Mutating a nanobody against a proteasome assembly chaperone family protein

The target is a proteasome assembly chaperone family protein from a Candidatus Bathyarchaeota archaeon: MSVKEVFIKKFDKTIYLTLFEIENAVFAFFHEGKVKLGTLALSIPKTIEPNISSVLIGDKFIVTARILAEKLALKFNKIAFASIALDDDEATLLKVSIELLNKI

The starting nanobody is: EVQLLESGGGLVQPGGSLRLSCAASGRTFKFPFLAWFRQAPGKERELVSEITAKGRTDYADSVKGRFTISRDNSKNTLYLQMNSLKPEDTAVYYCNADYVDPSGLSTYWGQGTLVTVSS

This is the structural model for those sequences.
Amino acid sequence: MSVKEVFIKKFDKTIYLTLFEIENAVFAFFHEGKVKLGTLALSIPKTIEPNISSVLIGDKFIVTARILAEKLALKFNKIAFASIALDDDEATLLKVSIELLNKI
Amino acid sequence: EVQLLESGGGLVQPGGSLRLSCAASGRTFKFPFLAWFRQAPGKERELVSEITAKGRTDYADSVKGRFTISRDNSKNTLYLQMNSLKPEDTAVYYCNADYVDPSGLSTYWGQGTLVTVSS
């Protein structure tokens, strides 16, 4: 098991990505302040199949959560979980989150 | 096809001012994110400032209080007002535009405009 934390400062906020990697999965928490669970999506490491990702918990930022889970699954070639506990407009959240992914 | 064209670069003395412009063409929509980056010789490209379609701004610490980013959405144009210029501001300045869609983030770059700050 490995744990990594990266951050970015934008628009007077500090936004973190805390990543746990285990043998067969990754868990990514996008958060401000302390790590906490937000909208949760999972994805399998495939590019073209029905239902490659799904939202498990939450109803905010569901598109962002699915996209990030899909990107993580492909990046690590593992099942990936993405938790979005951020408060901003969705375009900003996606952009910042992708920038954080590029730091890991 | 998106094209970004920077202008307004040049030679200026320390303490002087320049205003950079970037005209976007090939797409009539507002970009959600427009930014200025710069790259000094031998250095990595770095973010100078960013502005959202709604007018939220962010600045690198090294330029806060001296540079002002703005945009005119009706003209699809991005600006950077650079005041109190220092030799360390010498760089090629690039216009950057980001577009967000369900496939992710698409990024566009201009060719750059040279700013030289020297006596």

The site on the target includes Phe11, flanked by Lys10 and Lys13, an acidic loop spanning Asp87 to Asp89, and a helical surface bearing Val63, Ile67, Ala91, Thr92, Leu94 and Lys95. Numbering runs sequentially along each chain, without an antibody scheme.

Each design mutates the template, meaning the best nanobody so far, and is compared with it. All structures and effects are computed, and none has been confirmed by experiment.

1. The first design combines E50G and S103N. In CDR2, Glu50 forms salt bridges with target Lys10 and Lys95 and rests against Phe11, while Ser103 in CDR3 has no consistent partner. The pair is predicted to destabilize the complex severely. No reliable pose emerges, plausibly because glycine cannot offset the lysines' positive charge.

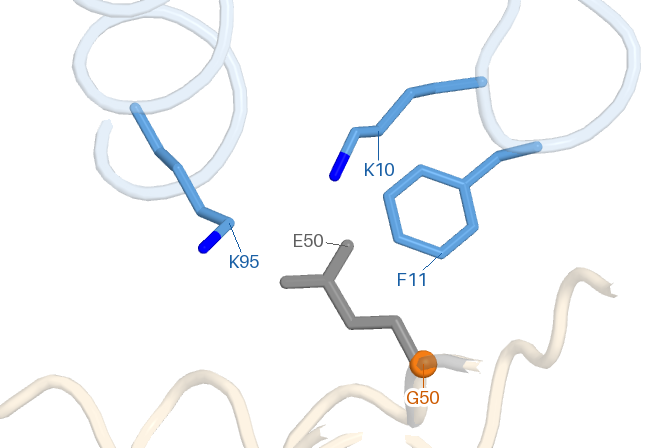
E50G overlaid on the template's pose near target Lys10, Phe11 and Lys95, with the old side chain gray, the new orange and target residues blue. Here and below, any dashes link polar atoms that lie close in one sampled model; the text counts only contacts that most of the models share.

2. R56F and T57E alter CDR2, where Arg56 pairs with target Asp88 and Asp89, lies on Phe11 and sits near the similarly charged Lys13. Thr57 only grazes target Phe11. Strong destabilization is predicted, and the nanobody's placement becomes uncertain. Removing a positive charge and adding a negative one probably suits the acidic loop poorly.

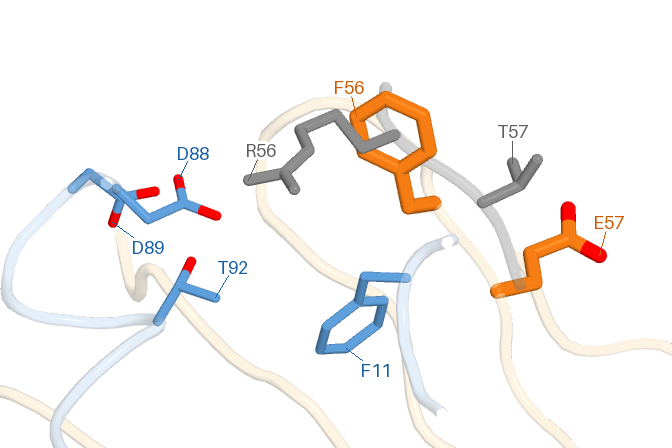
R56F and T57E with target Phe11, Asp88, Asp89 and Thr92.

3. F33A changes a CDR1 ring lying against target Ala91, Thr92 and Lys95, and S103R replaces the unengaged serine. This design is predicted to stabilize the complex and becomes the template. Ala33 keeps contact with target Ala91, and Arg103 brushes Ile67. Elsewhere, nanobody Glu50 gains packing against target Lys10, Thr52 meets Thr92, and the Ala53 backbone hydrogen-bonds to Asp89. A smaller residue 33 may let CDR2 settle closer, though neither mutation is tested alone.

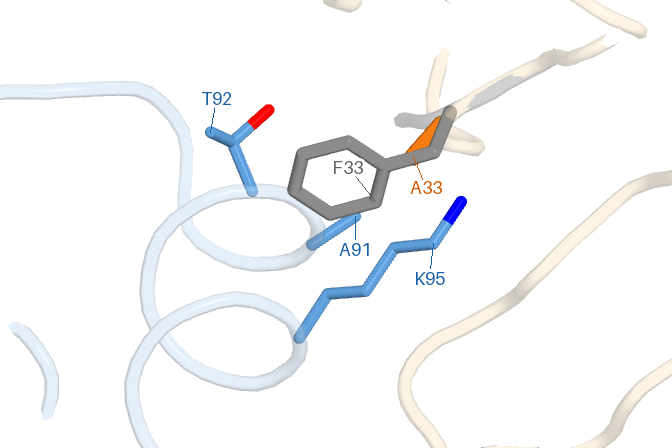
F33A near target Ala91, Thr92 and Lys95, with the old nanobody overlaid on the new pose.

4. Next come D58N and P102F. Asp58 contacts target Lys10 and Phe11 and hydrogen-bonds to the Phe11 backbone, while Pro102 skims Val63 and Ile67. The prediction is a much less stable complex. Asn58 retains the packing but loses the hydrogen bond, and Phe102 adds no contact. That bond, or the negative charge near target Lys10, may matter.

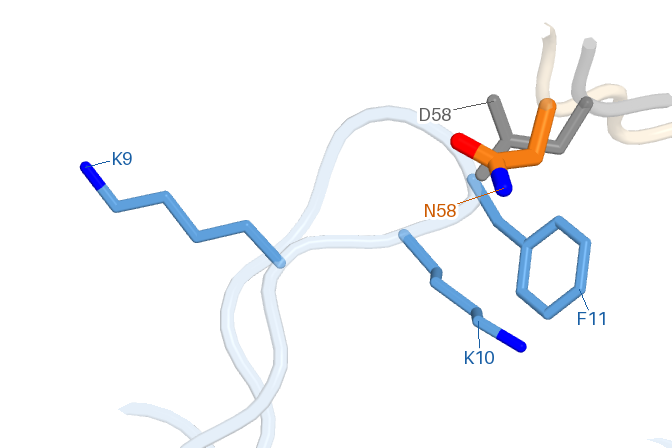
D58N beside target Lys9, Lys10 and Phe11.

5. R56Y and D58Y place aromatic rings around target Phe11. In this template both old residues lean on it, and Asp58 also touches target Lys10 and holds its backbone hydrogen bond. The mutations are predicted to destabilize the complex greatly, leaving no dependable pose. The tyrosines may crowd a patch better served by charged groups.

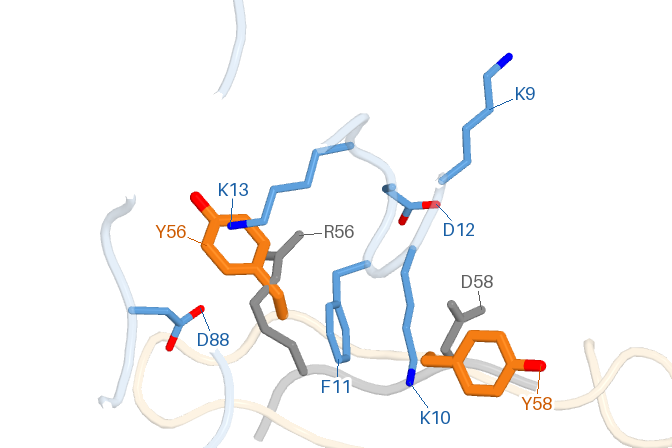
R56Y and D58Y with target Lys9 through Lys13 and Asp88.

6. A53G and K54R change neighbors that both touch target Asp89, Ala53 also through a backbone hydrogen bond. Together they are predicted to stabilize the complex, and both are kept. Gly53 preserves that bond, while Arg54 forms a salt bridge with target Asp87 and rests on Asp88, making a backbone hydrogen bond there. Nanobody Thr52 also bonds to Asp88, although Glu50 loses its packing against target Lys10. Glycine's flexibility and arginine's reach probably improve the fit to the acidic loop.

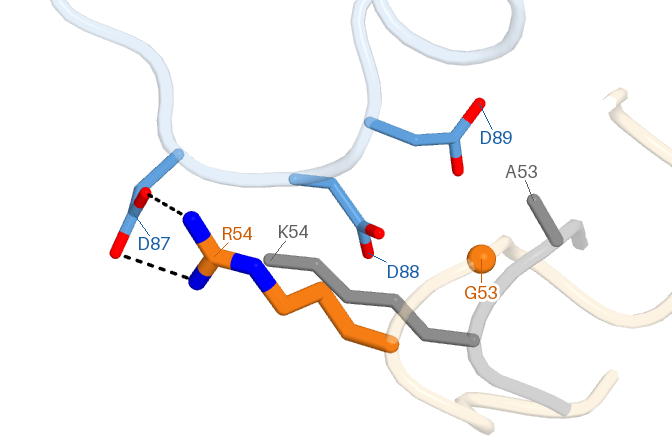
A53G and K54R beside target Asp87, Asp88 and Asp89.

7. In CDR3, G104K replaces a glycine lightly touching target Ile67 and Leu94, and L105Q a leucine nestled against Leu94, Lys95 and Ile98. A large predicted loss of stability follows. There is no trustworthy pose to inspect, but polar side chains are likely a poor match for this mostly hydrophobic surface.

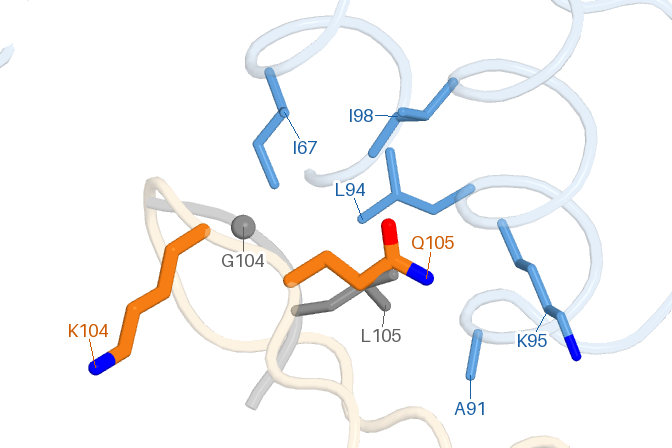
G104K and L105Q with target Ile67, Ala91, Leu94, Lys95 and Ile98.

8. T52L and G53M enlarge adjacent CDR2 residues. Thr52 sits among target Phe11, Asp88 and Thr92 and hydrogen-bonds to Asp88, while the Gly53 backbone bonds to Asp89. This design is predicted to destabilize the complex sharply and yields no clear binding mode. The added bulk may not fit, and leucine lacks threonine's hydroxyl.

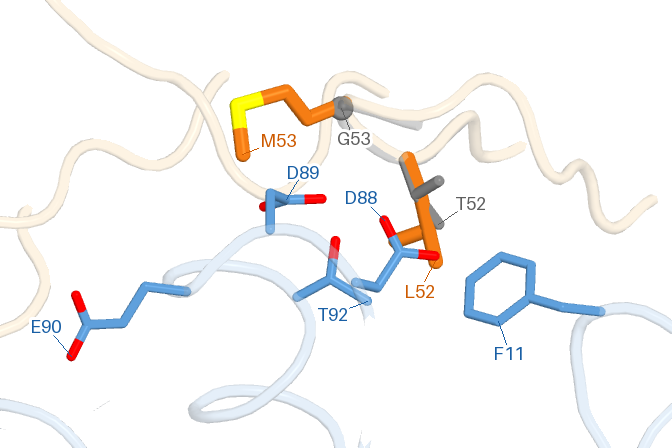
T52L and G53M overlaid on the template's pose near target Phe11, Asp88, Asp89 and Thr92.

9. T28I and P32M modify CDR1, where Thr28 has no lasting contact and Pro32 just reaches target Asp89. Stabilization is predicted, so this design becomes the template. The new residues engage no more than the old ones. However, nanobody Gly53 gains a backbone hydrogen bond to target Asp88, Arg56 a salt bridge with Glu32, and Leu105 contact with Ala91, while Glu50 loses its bridge to Lys95. The benefit seems indirect, perhaps arising from loop shape.

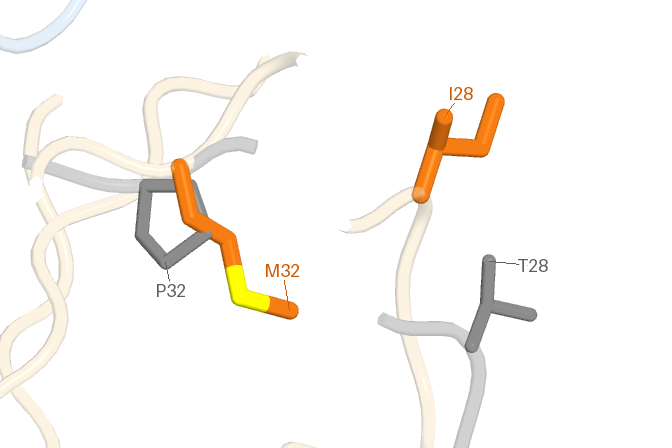
T28I and P32M, with no target residue near enough to draw.

10. G53S is paired with D101S. The Gly53 backbone now bonds to target Asp88 and Asp89, and Asp101 grazes Val63. The mutations are predicted to destabilize the complex. Ser53 adds packing and a hydrogen bond with target Asp89, but nanobody residues 53 and 54 lose their backbone bonds to Asp88. Arg56 also releases target Glu32, and Leu105 leaves Ala91. Even a small side chain at 53 may displace the loop.

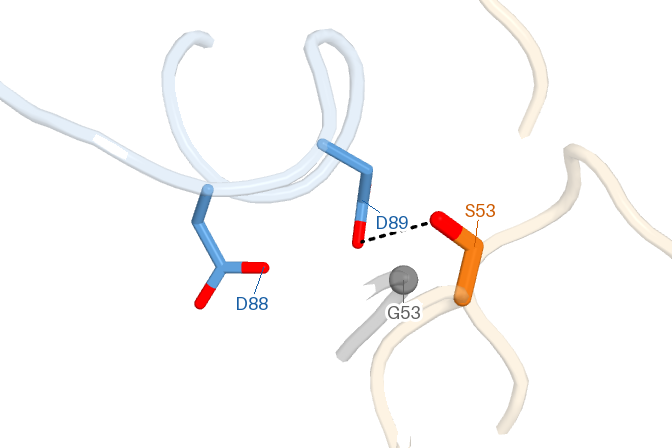
G53S beside target Asp88 and Asp89.

11. P102G and L105T trim CDR3, where Pro102 brushes target Val63 and Leu105 lies against Ala91 and Lys95. Predicted stability falls. Gly102 still brushes target Val63, but Thr105 only skims Leu94, and nanobody Asp98 stops packing against Lys95. New contacts from Arg56 to target Lys13 and from Asp58 to Lys10 apparently cannot repay the looser fit along the helix.

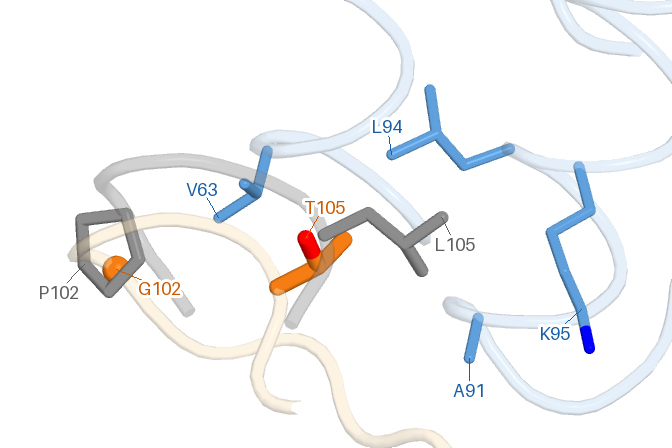
P102G and L105T with target Val63, Ala91, Leu94 and Lys95.

12. R54F replaces the arginine engaging target Asp87 and Asp88, and V100I extends a valine seated among Val63, Glu90, Ala91 and Leu94. The combination is predicted to destabilize the complex. Ile100 keeps the same partners. Phe54 lies against both aspartates and retains the backbone bond, but the salt bridge to Asp87 disappears, as does the one from Arg56 to target Glu32. Lost charge pairing is a likely cause.

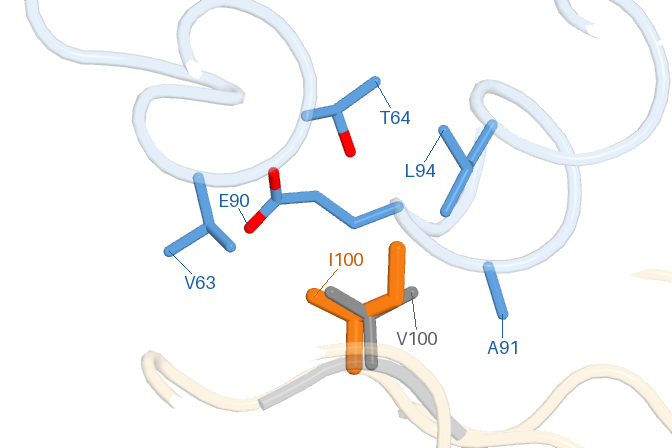
V100I among target Val63, Thr64, Glu90, Ala91 and Leu94.

13. This design carries A33F and G53S. Ala33 lightly touches target Asp89, Ala91, Thr92 and Lys95, and Gly53 bonds to Asp88 and Asp89. The predicted destabilization is large. Phe33 meets target Phe11, Thr92 and Lys95, and Ser53 trades the backbone bonds for a side-chain bond to Asp89. Nanobody Thr52 loses target Asp88, and Arg54 its bridge to Asp87. Since G53S also appears in the milder design 10, the ring may add to the disruption of CDR2.

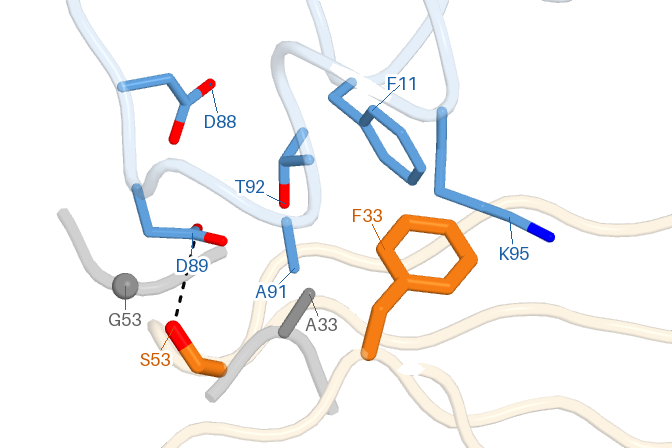
A33F and G53S with target Phe11, Asp88, Asp89, Ala91, Thr92 and Lys95.

14. A33H changes the same lightly engaged alanine, and T52D the threonine that touches target Phe11 and Thr92 and bonds to Asp88. They are predicted to destabilize the complex strongly. His33 rests on target Lys95. Asp52 hydrogen-bonds to target Thr92 but brings its negative charge close to Asp88 and Asp89, and nanobody Gly53 and Arg54 lose their backbone bonds to Asp88. Repulsion probably contributes, perhaps alongside bulk at 33.

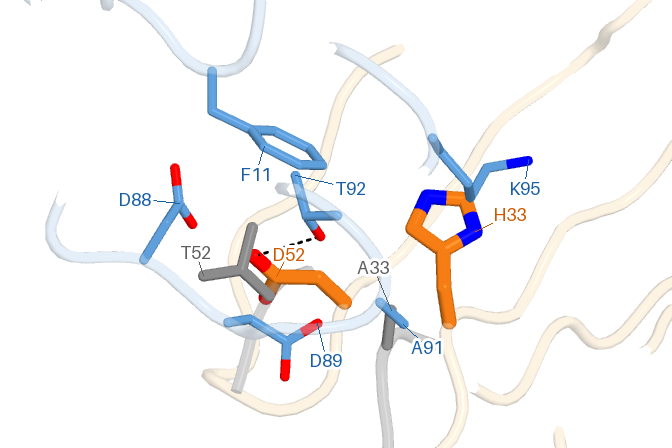
A33H and T52D with target Phe11, Asp88, Asp89, Ala91, Thr92 and Lys95.

15. R56K accompanies L105W. Arg56, lying on target Phe11 near Lys13, forms salt bridges with Glu32 and Asp88 and bonds to the Asp87 backbone. Leu105 contacts target Ala91 and Lys95. A less stable complex is predicted. Lys56 stays by target Phe11 and Lys13 without those bridges or the bond, and Trp105 shifts to Leu94 and Ile98. Nanobody Glu50 regains target Lys95, but Gly53 loses Asp88. Lysine seemingly cannot reproduce the network of arginine's broad guanidinium group.

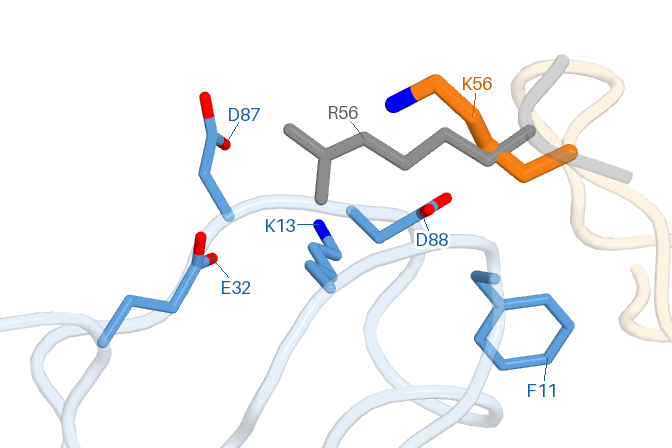
R56K with target Phe11, Lys13, Glu32, Asp87 and Asp88.

16. E50Y and D98W exchange acids for aromatics. Glu50 pairs with target Lys10 and touches Phe11, while Asp98 pairs with Lys95. The design is predicted to destabilize the complex severely, and its pose is unresolved. As in design 1, leaving target lysines without acidic partners is a plausible explanation.

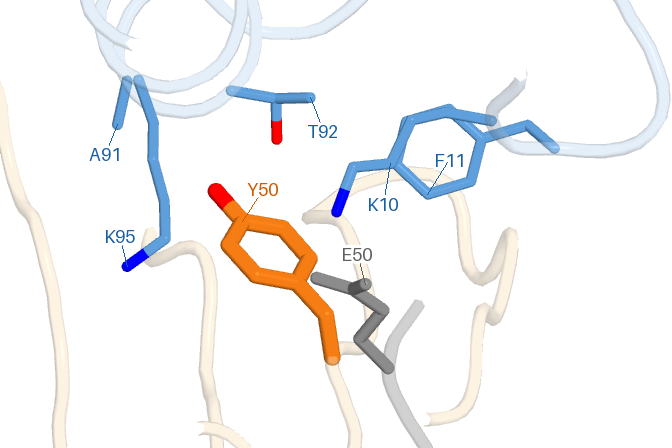
E50Y near target Lys10, Phe11, Ala91, Thr92 and Lys95.

The best overall is design 9, which carries T28I, P32M, F33A, A53G, K54R and S103R. Its interface is confidently modelled, and its complex is predicted to be far more stable than the starting one.

Its sequence is: EVQLLESGGGLVQPGGSLRLSCAASGRIFKFMALAWFRQAPGKERELVSEITGRGRTDYADSVKGRFTISRDNSKNTLYLQMNSLKPEDTAVYYCNADYVDPRGLSTYWGQGTLVTVSS

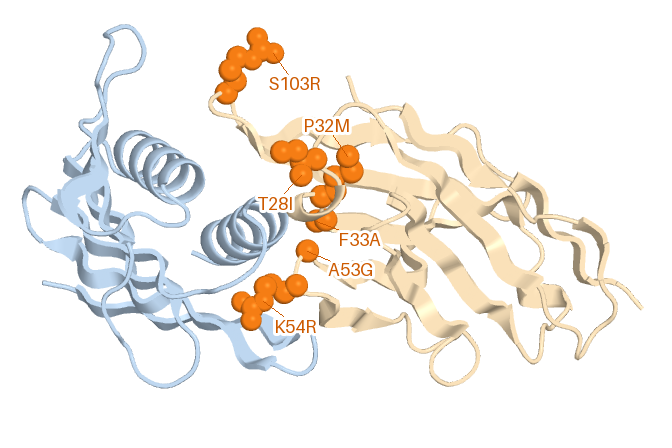
The final complex, with the target pale blue, the nanobody pale orange and side chains that differ from the start as orange spheres.

The predictions favor a nanobody that matches each patch of this target in charge and shape, although paired mutations leave individual roles inferred. The target's acidic loop suits a compact CDR2, with a hydroxyl at Thr52, glycine at 53 and arginines at 54 and 56. The target's Lys10, Phe11 and Lys95 suit the nanobody acids Glu50, Asp58 and Asp98. Its helical surface suits aliphatic Val100 and Leu105, with a small alanine at nanobody position 33. The predictions disfavor removing those acids or arginines, adding bulk at 33, 52 or 53, placing negative charge by the acidic loop, and making position 105 polar.